User: The target is an anti-sigma factor antagonist from Planctomycetia, or possibly one domain of it: MTNTKRIDVSESASVTVVRFKDSKIIDPESIQELGAELFDLIEQDDRKKLVLNFSDIEFLSSAALGKLITFDKKAKRAGSRLILTNISPEIFQVFAITNLDKLFEIKDTEADGLAVL

The starting binder is a nanobody, numbered sequentially along its chain: QVQLVESGGGLVQAGGSLRLSCAASRRLPDFLIWAWFRQAPGKEREFVAKIILLIGETTYGDSVKGRFTISRDKGKNTVYLQMDSLKPEDTAVYYCAAVEAVPSPGRMYLEDYWGQGTQVTVSS

Folding the sequences together gives this model.
Amino acid sequence: MTNTKRIDVSESASVTVVRFKDSKIIDPESIQELGAELFDLIEQDDRKKLVLNFSDIEFLSSAALGKLITFDKKAKRAGSRLILTNISPEIFQVFAITNLDKLFEIKDTEADGLAVL
Amino acid sequence: QVQLVESGGGLVQAGGSLRLSCAASRRLPDFLIWAWFRQAPGKEREFVAKIILLIGETTYGDSVKGRFTISRDKGKNTVYLQMDSLKPEDTAVYYCAAVEAVPSPGRMYLEDYWGQGTQVTVSS
């Protein structure tokens, strides 16, 4: 566990597993903090295998999606592998309509994500 | 409530150009997509173009690809459709649409907004 405000970070089978502390991330300050915390996993901590578990997310704003896109780019440049999991059908519609389902590597469950890392 | 208002329609000769505009009644940072559709008399509504705002990706219907360009004004709640090399077959009512991700208790959903339409008539 870290002292982060927006994410919970743990390890499972040498994979960094991220959960979100907020179900809705709407205000600009929270979105900036989320971005910074995610980016640190790559830039400061050099995490190579990551799962983002969306079980706790009920809403994603466009600005939060923008941070996820930037996070994925940073991960790819650093040689890290990022998998998104447990995305509800309602949230997945947002990924599908924005073509982000083709950008991100997505698995149904955390276990599925861990199995390929 | 969001209102979308199209403008810029009219009568033009084949081979000509028009620029349609669509303005939203308020700034919506959570709009995911702007799109244009059209409907000609006796035909079903046809997809024309869309822009995915987060990544700037544009997509066009096969019948307009290479002739139409969707764009947006980053400083305004406005999207445009530049229509070049117009043909009589482009005659239709053109509708703008937008998609917003909307939070609700325990979930989210996508909400579509539609304009009233603007007539484009291309004479031979």
């Amino acid at each position: 566990m870290t002292n982060t405000k927006r994410i919970d970070v743990s390890e499972s089978a040498s994979v960094t597993v991220v959960r979100f502390k907020d179900s809705k991330i709407i205000d600009p300050e929270s979105i900036q903090e989320l971005g910074a915390e995610l980016f640190d996993l790559i830039e400061q901590d050099d995490r190579k295998k990551l799962v983002l578990n969306f079980s706790d997310i009920e809403f994603l704003s466009s600005a939060a999606l923008g941070k996820l896109i930037t996070f994925d780019k940073k991960a790819k440049r650093a040689g890290s592998r990022l998998i998104l999991t447990n995305i509800s059908p309602e949230i997945f519609q947002v990924f599908a309509i924005t073509n982000l389902d083709k950008l991100f590597e997505i698995k149904d469950t955390e276990a599925d994500g861990l199995a390929v890392l | 409530q969001v209102q979308l208002v199209e403008s810029g329609g009219g009568l033009v000769q084949a081979g000509g150009s028009l620029r349609l505009s669509c303005a939203a009644s308020r700034r919506l940072p959570d709009f995911l997509i702007w799109a244009w559709f059209r409907q000609a008399p006796g035909k079903e509504r046809e997809f024309v173009a869309k822009i995915i705002l987060l990544i700037g990706e544009t997509t066009y219907g096969d019948s307009v690809k290479g002739r139409f360009t969707i764009s947006r004004d980053k400083g305004k709640n406005t999207v445009y459709l530049q229509m070049d090399s117009l043909k009589p077959e482009d005659t239709a009512v053109y509708y703008c649409a937008a998609v917003e991700a909307v939070p609700s208790p325990g979930r989210m959903y996508l909400e579509d907004y539609w304009g009233q339409g603007t007539q484009v008539t291309v004479s031979s």

What is the site like?

Expert: The target's helices present a largely hydrophobic surface that includes Leu65, Ile69, Ile91, Val94, Ile97, Thr98 and Leu100, along with Ser62. Its loops add Lys24, Glu58, Phe59, Ser61 and Asn99. All three of the nanobody's CDR loops reach the site. Every structure here is computed rather than measured, and so is every gain, loss or tie. Each mutant is compared with the template, meaning the best design so far.

User: What does I33P in CDR1 do?

Expert: The calculation strongly disfavors it. The binder's Ile33 rests against the target's Ile97, and with proline the model finds no reliable complex. Proline shortens that hydrophobic side chain and removes a backbone NH, which may distort the end of the loop.

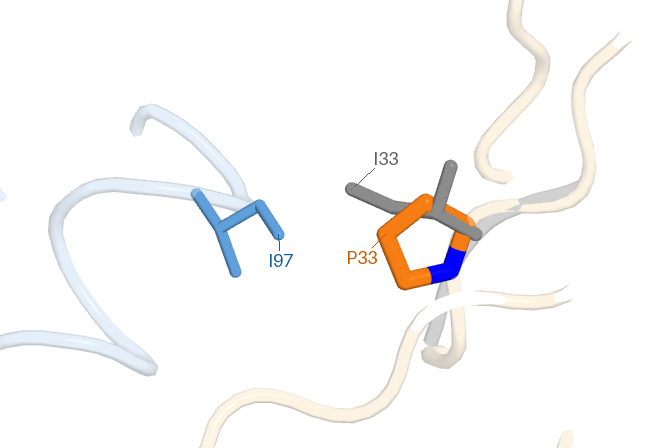
I33P laid onto the earlier design's pose near target Ile97, with the old side chain gray, the new one orange and target residues blue. In every panel, a dashed line is a polar contact in that particular model; some don't hold up in repeat predictions, and the text doesn't count them.

User: How about E57N in CDR2 with M108L in CDR3?

Expert: Predicted binding is far weaker. In the template, Glu57 hydrogen-bonds to the target's Asn99, while Met108 lies against target Phe59, Ile91 and Val94 and makes a backbone hydrogen bond with Glu58. The mutant has no dependable pose. Shortening the polar side chain or branching the hydrophobic one could be responsible.

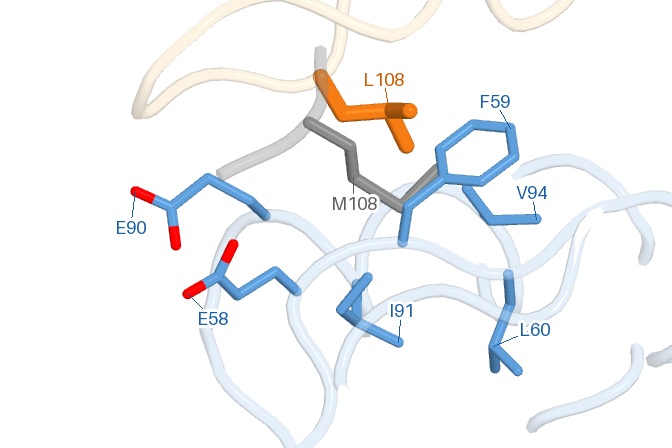
M108L among target Glu58, Phe59, Ile91 and Val94.

User: And I55L in CDR2?

Expert: This mutant is more likely to bind, by the model, and becomes the template. Ile55 only grazes the target's Ile69, Thr98 and Leu100, whereas Leu55 settles against Asn99 and Leu100. Leucine branches one carbon farther from the backbone, which probably puts its bulk where this surface can meet it.

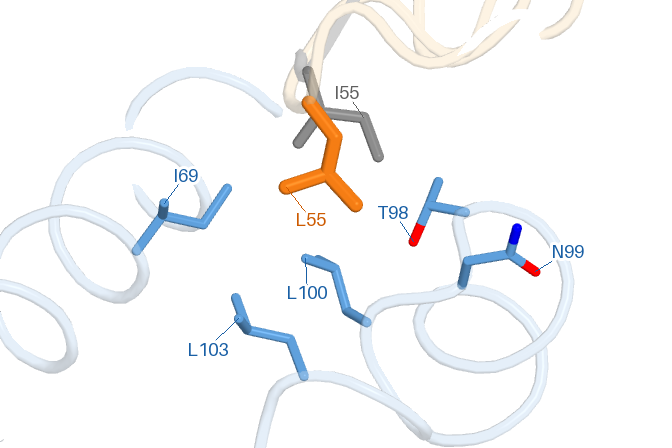
I55L beside target Ile69, Thr98, Asn99 and Leu100.

User: What happens with M108Y and L110M, both in CDR3?

Expert: The pair is heavily disfavored by the calculation. Met108 covers the target's Phe59, Ile91 and Val94, and Leu110 meets its Gln93 and Ile97, but the mutant cannot be placed with confidence. A rigid ring may crowd position 108, although the swap at 110 could also be at fault.

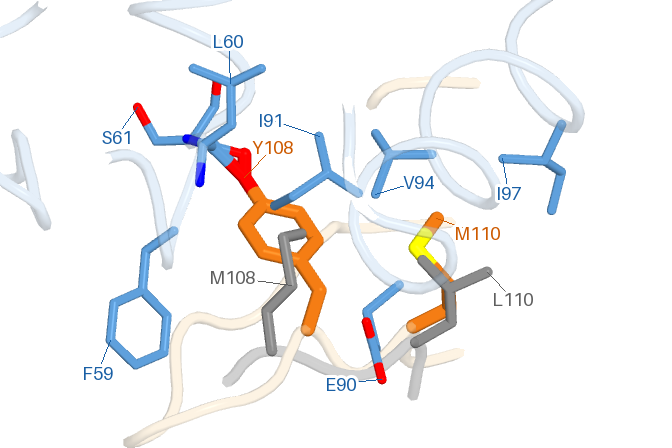
M108Y and L110M near target Phe59, Ile91, Val94 and Ile97.

User: What about L55P in CDR2?

Expert: Predicted binding falls sharply. Leu55 lies against the target's Asn99 and Leu100, and with proline no credible pose emerges. Proline likely lacks the reach for that patch, and its restricted backbone may reshape the CDR2 turn.

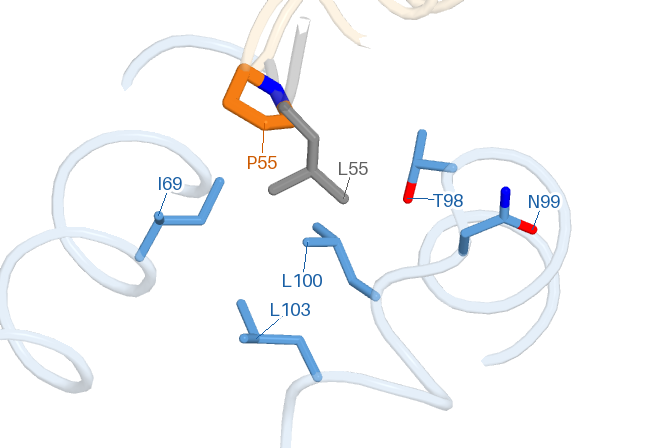
L55P near target Ile69, Asn99 and Leu100.

User: Suppose P29V in CDR1 is paired with I52L in CDR2.

Expert: Predicted binding is about the same, so the template stays. Leu52 meets the target's Thr98 and Asn99 just as Ile52 does. Val29 loses the backbone hydrogen bond that Pro29 makes to target Ser62, but the binder's Asp30 now bonds to that serine, and its Leu54 reaches Thr98. These changes may offset each other.

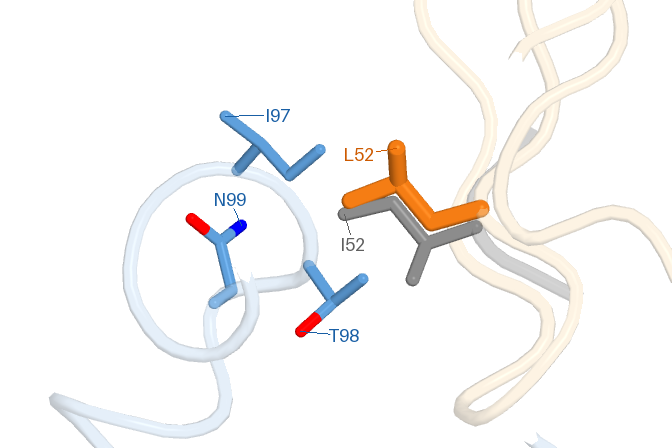
I52L beside target Ile97, Thr98 and Asn99.

User: How does D30T in CDR1 fare with M108V in CDR3?

Expert: It is much less likely to bind, by the model. Thr30, like Asp30, only brushes the target's Ser62. Val108 keeps target Phe59 but gives up Ile91 and Val94. The binder's Leu32 also leaves Val94, and its Ser104 loses a backbone hydrogen bond to Lys24. The disturbance spans two loops, and neither swap can be singled out.

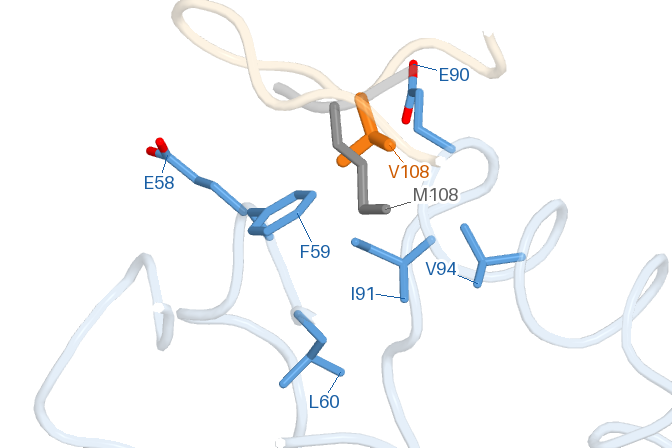
M108V among target Phe59, Ile91 and Val94.

User: What does P103Y in CDR3 change?

Expert: The calculation is essentially indifferent, and the swap is not kept here. The binder's Pro103 touches only target Phe59, while tyrosine also lies against Lys24 and hydrogen-bonds to Glu58. The binder's Asp30 gains hydrogen bonds to Ser62 too. However, its Leu32 leaves Ser62 and its Ser104 loses the bond to Lys24, perhaps cancelling the benefit.

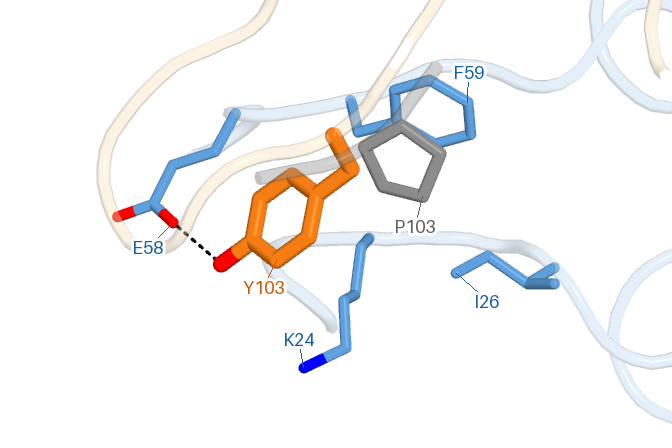
P103Y beside target Lys24, Glu58 and Phe59.

User: And A101Y with P103K, both in CDR3?

Expert: That combination is strongly disfavored by the calculation. In the template, Ala101 sits just at the edge of contact with the target's Phe59, Leu60 and Val94, and Pro103 rests on Phe59. The model finds no trustworthy arrangement for the mutant. There may be too little room for tyrosine at 101, though the lysine could contribute.

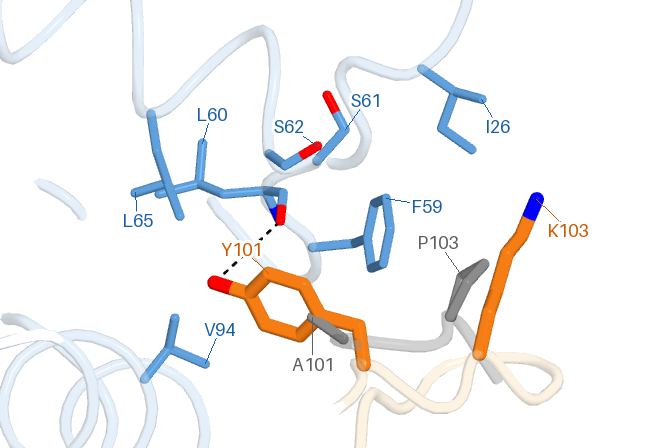
A101Y and P103K near target Phe59, Leu60 and Val94.

User: What about D30N in CDR1?

Expert: Predicted binding is weaker. Asp30 hardly meets the target's Ser62, whereas Asn30 hydrogen-bonds to its backbone and lies against Phe59 and Ser61. Meanwhile, the binder's Leu32 loses target Ser62 and its Leu55 loses Asn99. The contacts do not clearly explain the decline, though the missing negative charge may matter.

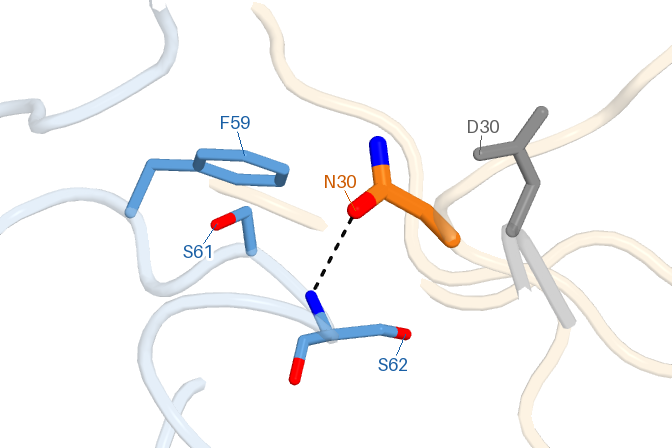
D30N beside target Phe59, Ser61 and Ser62.

User: How do F31V in CDR1 and P103Y in CDR3 do together?

Expert: The calculation favors them, and both enter the template. Tyr103 spreads from the target's Phe59 onto Lys24 and Glu58, hydrogen-bonding to the latter. The binder's Asp30 gains Ser61 and a bond to the Ser62 backbone, and its Leu54 gains Thr98, while the Leu32 contact with Ser62 and the Ser104 bond to Lys24 go.

Since P103Y alone is neutral, F31V makes the difference in this background. Val31 skims target Ser62 much as Phe31 does, so the effect is probably indirect, perhaps through how CDR1 sits.

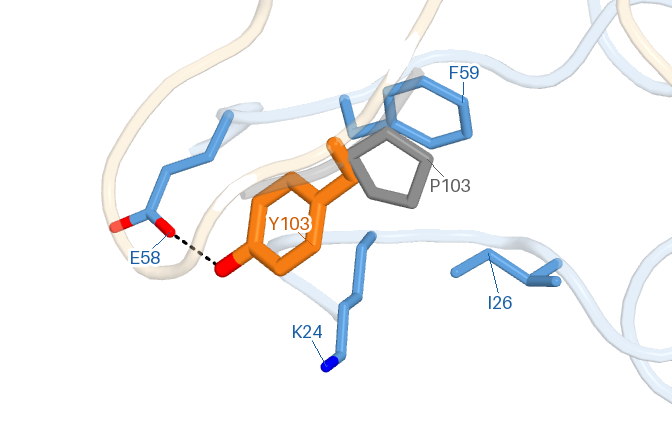
P103Y with target Lys24, Ile26, Glu58 and Phe59.

User: What comes of I33Y in CDR1 with A101G in CDR3?

Expert: By the model, binding becomes far less likely. Tyr33 still meets the target's Ile97, and Gly101, like alanine, makes only faint contact with Phe59. The binder's Leu32 gains Ile97 and its Gly106 gains a backbone hydrogen bond to Glu58, while its Leu54 loses Thr98. So large a drop is not evident from these contacts.

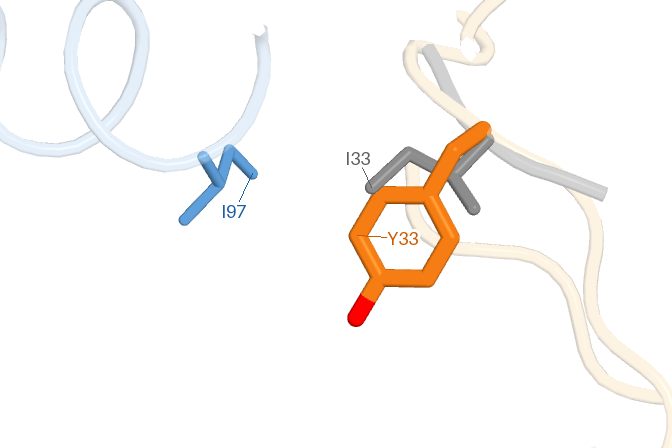
I33Y beside target Ile97.

User: And P105G with M108S, both in CDR3?

Expert: Predicted binding is stronger, making this the new template. Neither Pro105 nor Gly105 holds a steady contact with the target. Ser108 trades methionine's packing against target Phe59, Ile91 and Val94 for light touches on Glu58, Phe59, Glu90 and Ile91, and the binder's Leu55 leaves Asn99. Contacts therefore do not account for the gain. A flexible glycine and a small serine might let CDR3 settle more easily, but their effects cannot be separated.

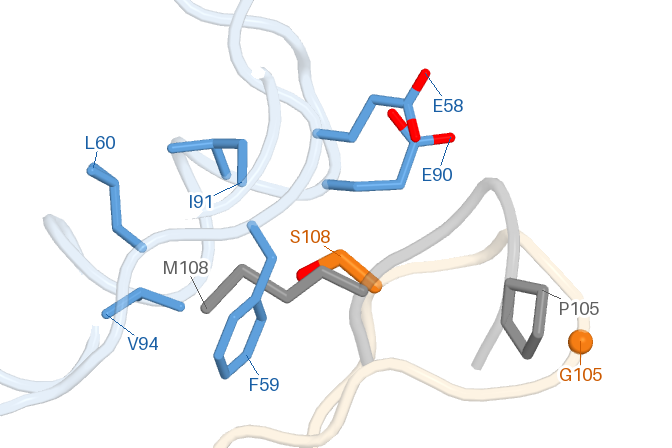
M108S and P105G near target Glu58, Phe59, Glu90 and Ile91.

User: What do L32I and I33R do in CDR1?

Expert: They make predicted binding much weaker. Ile32 keeps leucine's contacts with the target's Val94 and Thr98 and adds Ile97, and the binder's Leu54 picks up Ser62. Arg33, however, nearly loses the contact Ile33 has with target Ile97. A charged side chain plausibly suits that hydrophobic spot poorly, though neither swap is tested alone.

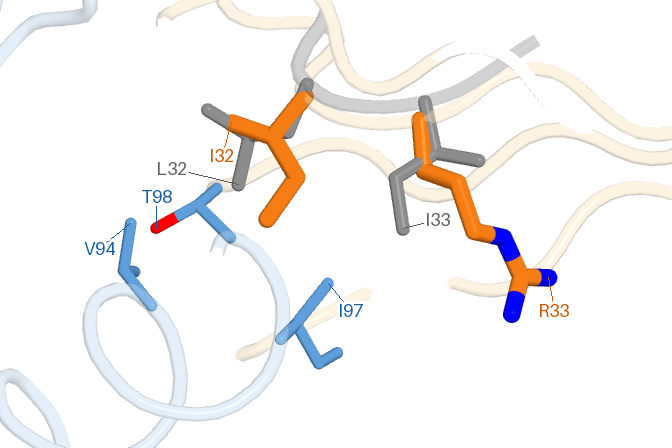
L32I and I33R beside target Val94, Ile97 and Thr98.

User: How about P29G in CDR1 with A101P in CDR3?

Expert: This pair is disfavored by the calculation. Binder position 29 stays marginal to the target's Ser62, and Pro101 rests on Phe59 as Ala101 does in this template. The binder's Asp30 and Leu32 gain contacts with Ser62 but lose Phe59 and Val94, respectively. Altered backbone stiffness may shift CDR1 off those hydrophobic partners.

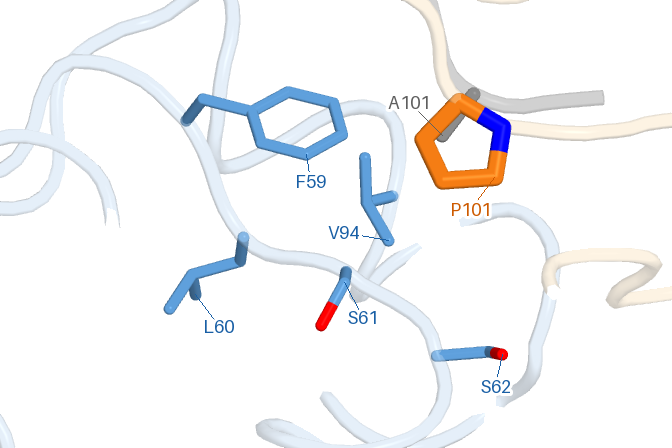
A101P near target Phe59, Ser62 and Val94.

User: What happens with S108N in CDR3?

Expert: The mutant is less likely to bind, by the model. Ser108 sits lightly beside the target's Glu58, Phe59, Glu90 and Ile91, whereas Asn108 presses against Phe59 and Ile91. Holding a polar amide against nonpolar groups may cost more in lost hydration than the contact repays.

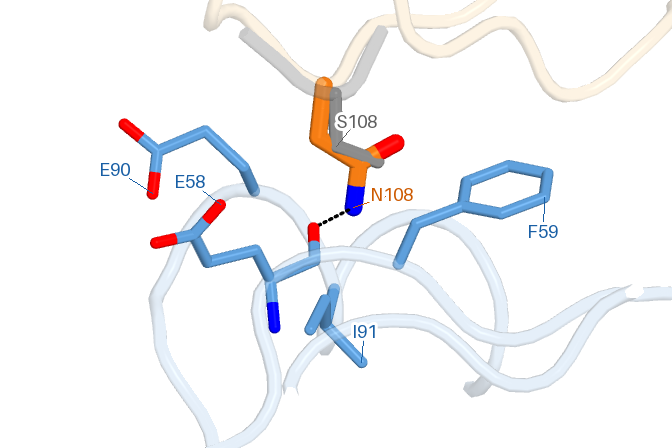
S108N among target Glu58, Phe59, Glu90 and Ile91.

User: And Y103K in CDR3?

Expert: Predicted binding weakens. Lysine keeps the target's Lys24 and Phe59 but loses tyrosine's packing and hydrogen bond with Glu58. The binder's Ala101 also leaves Phe59, while its Leu55 regains Asn99. No salt bridge to Glu58 appears, and a positive charge beside target Lys24 may be unwelcome.

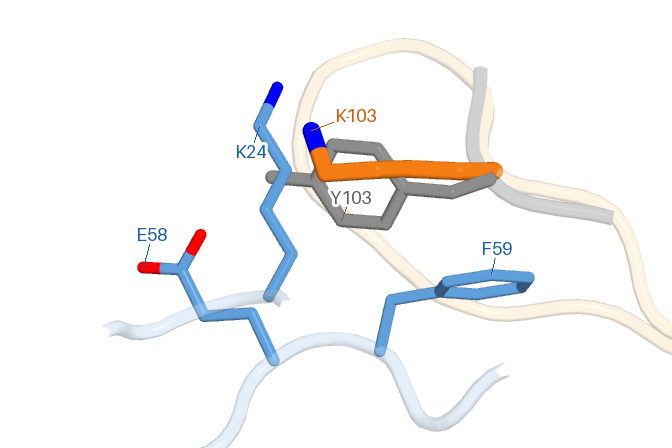
Y103K beside target Lys24, Glu58 and Phe59.

User: What about L32M in CDR1 with Y103H in CDR3?

Expert: The calculation disfavors the pair. Met32 keeps the target's Val94 and Thr98 and adds Ser62, Leu65 and Ile97. His103 retains target Lys24 and Phe59 but, like lysine, misses Glu58. That shared loss suggests tyrosine's reach matters, though the methionine may bear some responsibility.

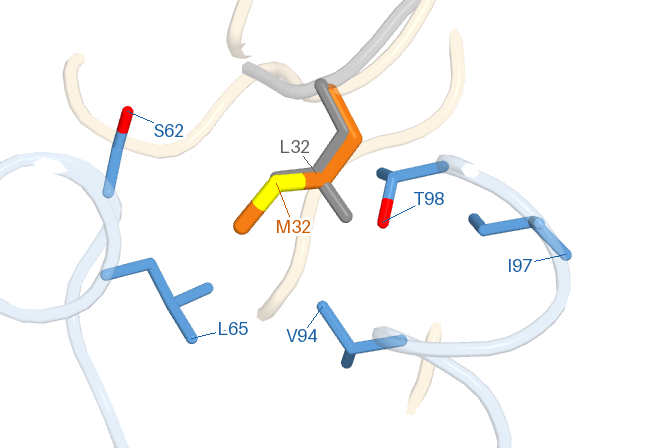
L32M among target Ser62, Leu65, Val94, Ile97 and Thr98.

User: Which design comes out best overall?

Expert: The template carrying F31V, I55L, P103Y, P105G and M108S. Its modelled interface is confident, and its predicted binding is far stronger than the starting nanobody's.

Its sequence is: QVQLVESGGGLVQAGGSLRLSCAASRRLPDVLIWAWFRQAPGKEREFVAKIILLLGETTYGDSVKGRFTISRDKGKNTVYLQMDSLKPEDTAVYYCAAVEAVYSGGRSYLEDYWGQGTQVTVSS

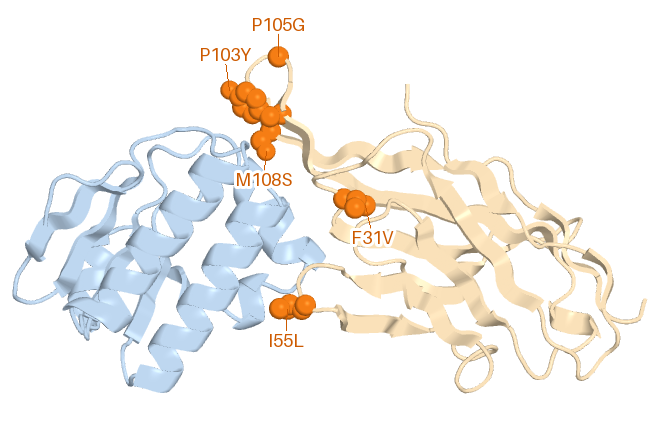
The whole final complex, with the target pale blue, the binder pale orange and side chains that differ from the start as orange spheres.

User: So what does this target want from a binder?

Expert: The predictions favor aliphatic side chains across the target's helices. The binder's Leu32 covers Val94 and Thr98, Ile33 and Leu110 meet Ile97, and Ile52 sits on Thr98, where leucine also appears tolerated. Its Leu54 spans Leu65, Ile69 and Thr98, and leucine beats isoleucine at 55, ending up against Ile69 and Leu100.

Around that core, they favor polar groups that reach a partner: the binder's Asp30 at the target's Ser62 backbone, Glu57 at Asn99, and Tyr103 at Glu58, with its ring by Lys24 and Phe59. The best design also keeps a small Ala101 against target Phe59 and has reduced bulk at binder positions 31, 105 and 108, with Val31 supported alongside Tyr103, and Gly105 and Ser108 supported as a pair.

The predictions argue against proline at binder positions 33 and 55, asparagine at 30 and 108, and lysine at 103. Tyrosine or arginine at 33, histidine at 103, replacements for Ala101, and leucine, valine or tyrosine at 108 are suspect, but appear only in paired swaps. Extra contact alone is a poor guide here, since several mutants add it and still have weaker predicted binding.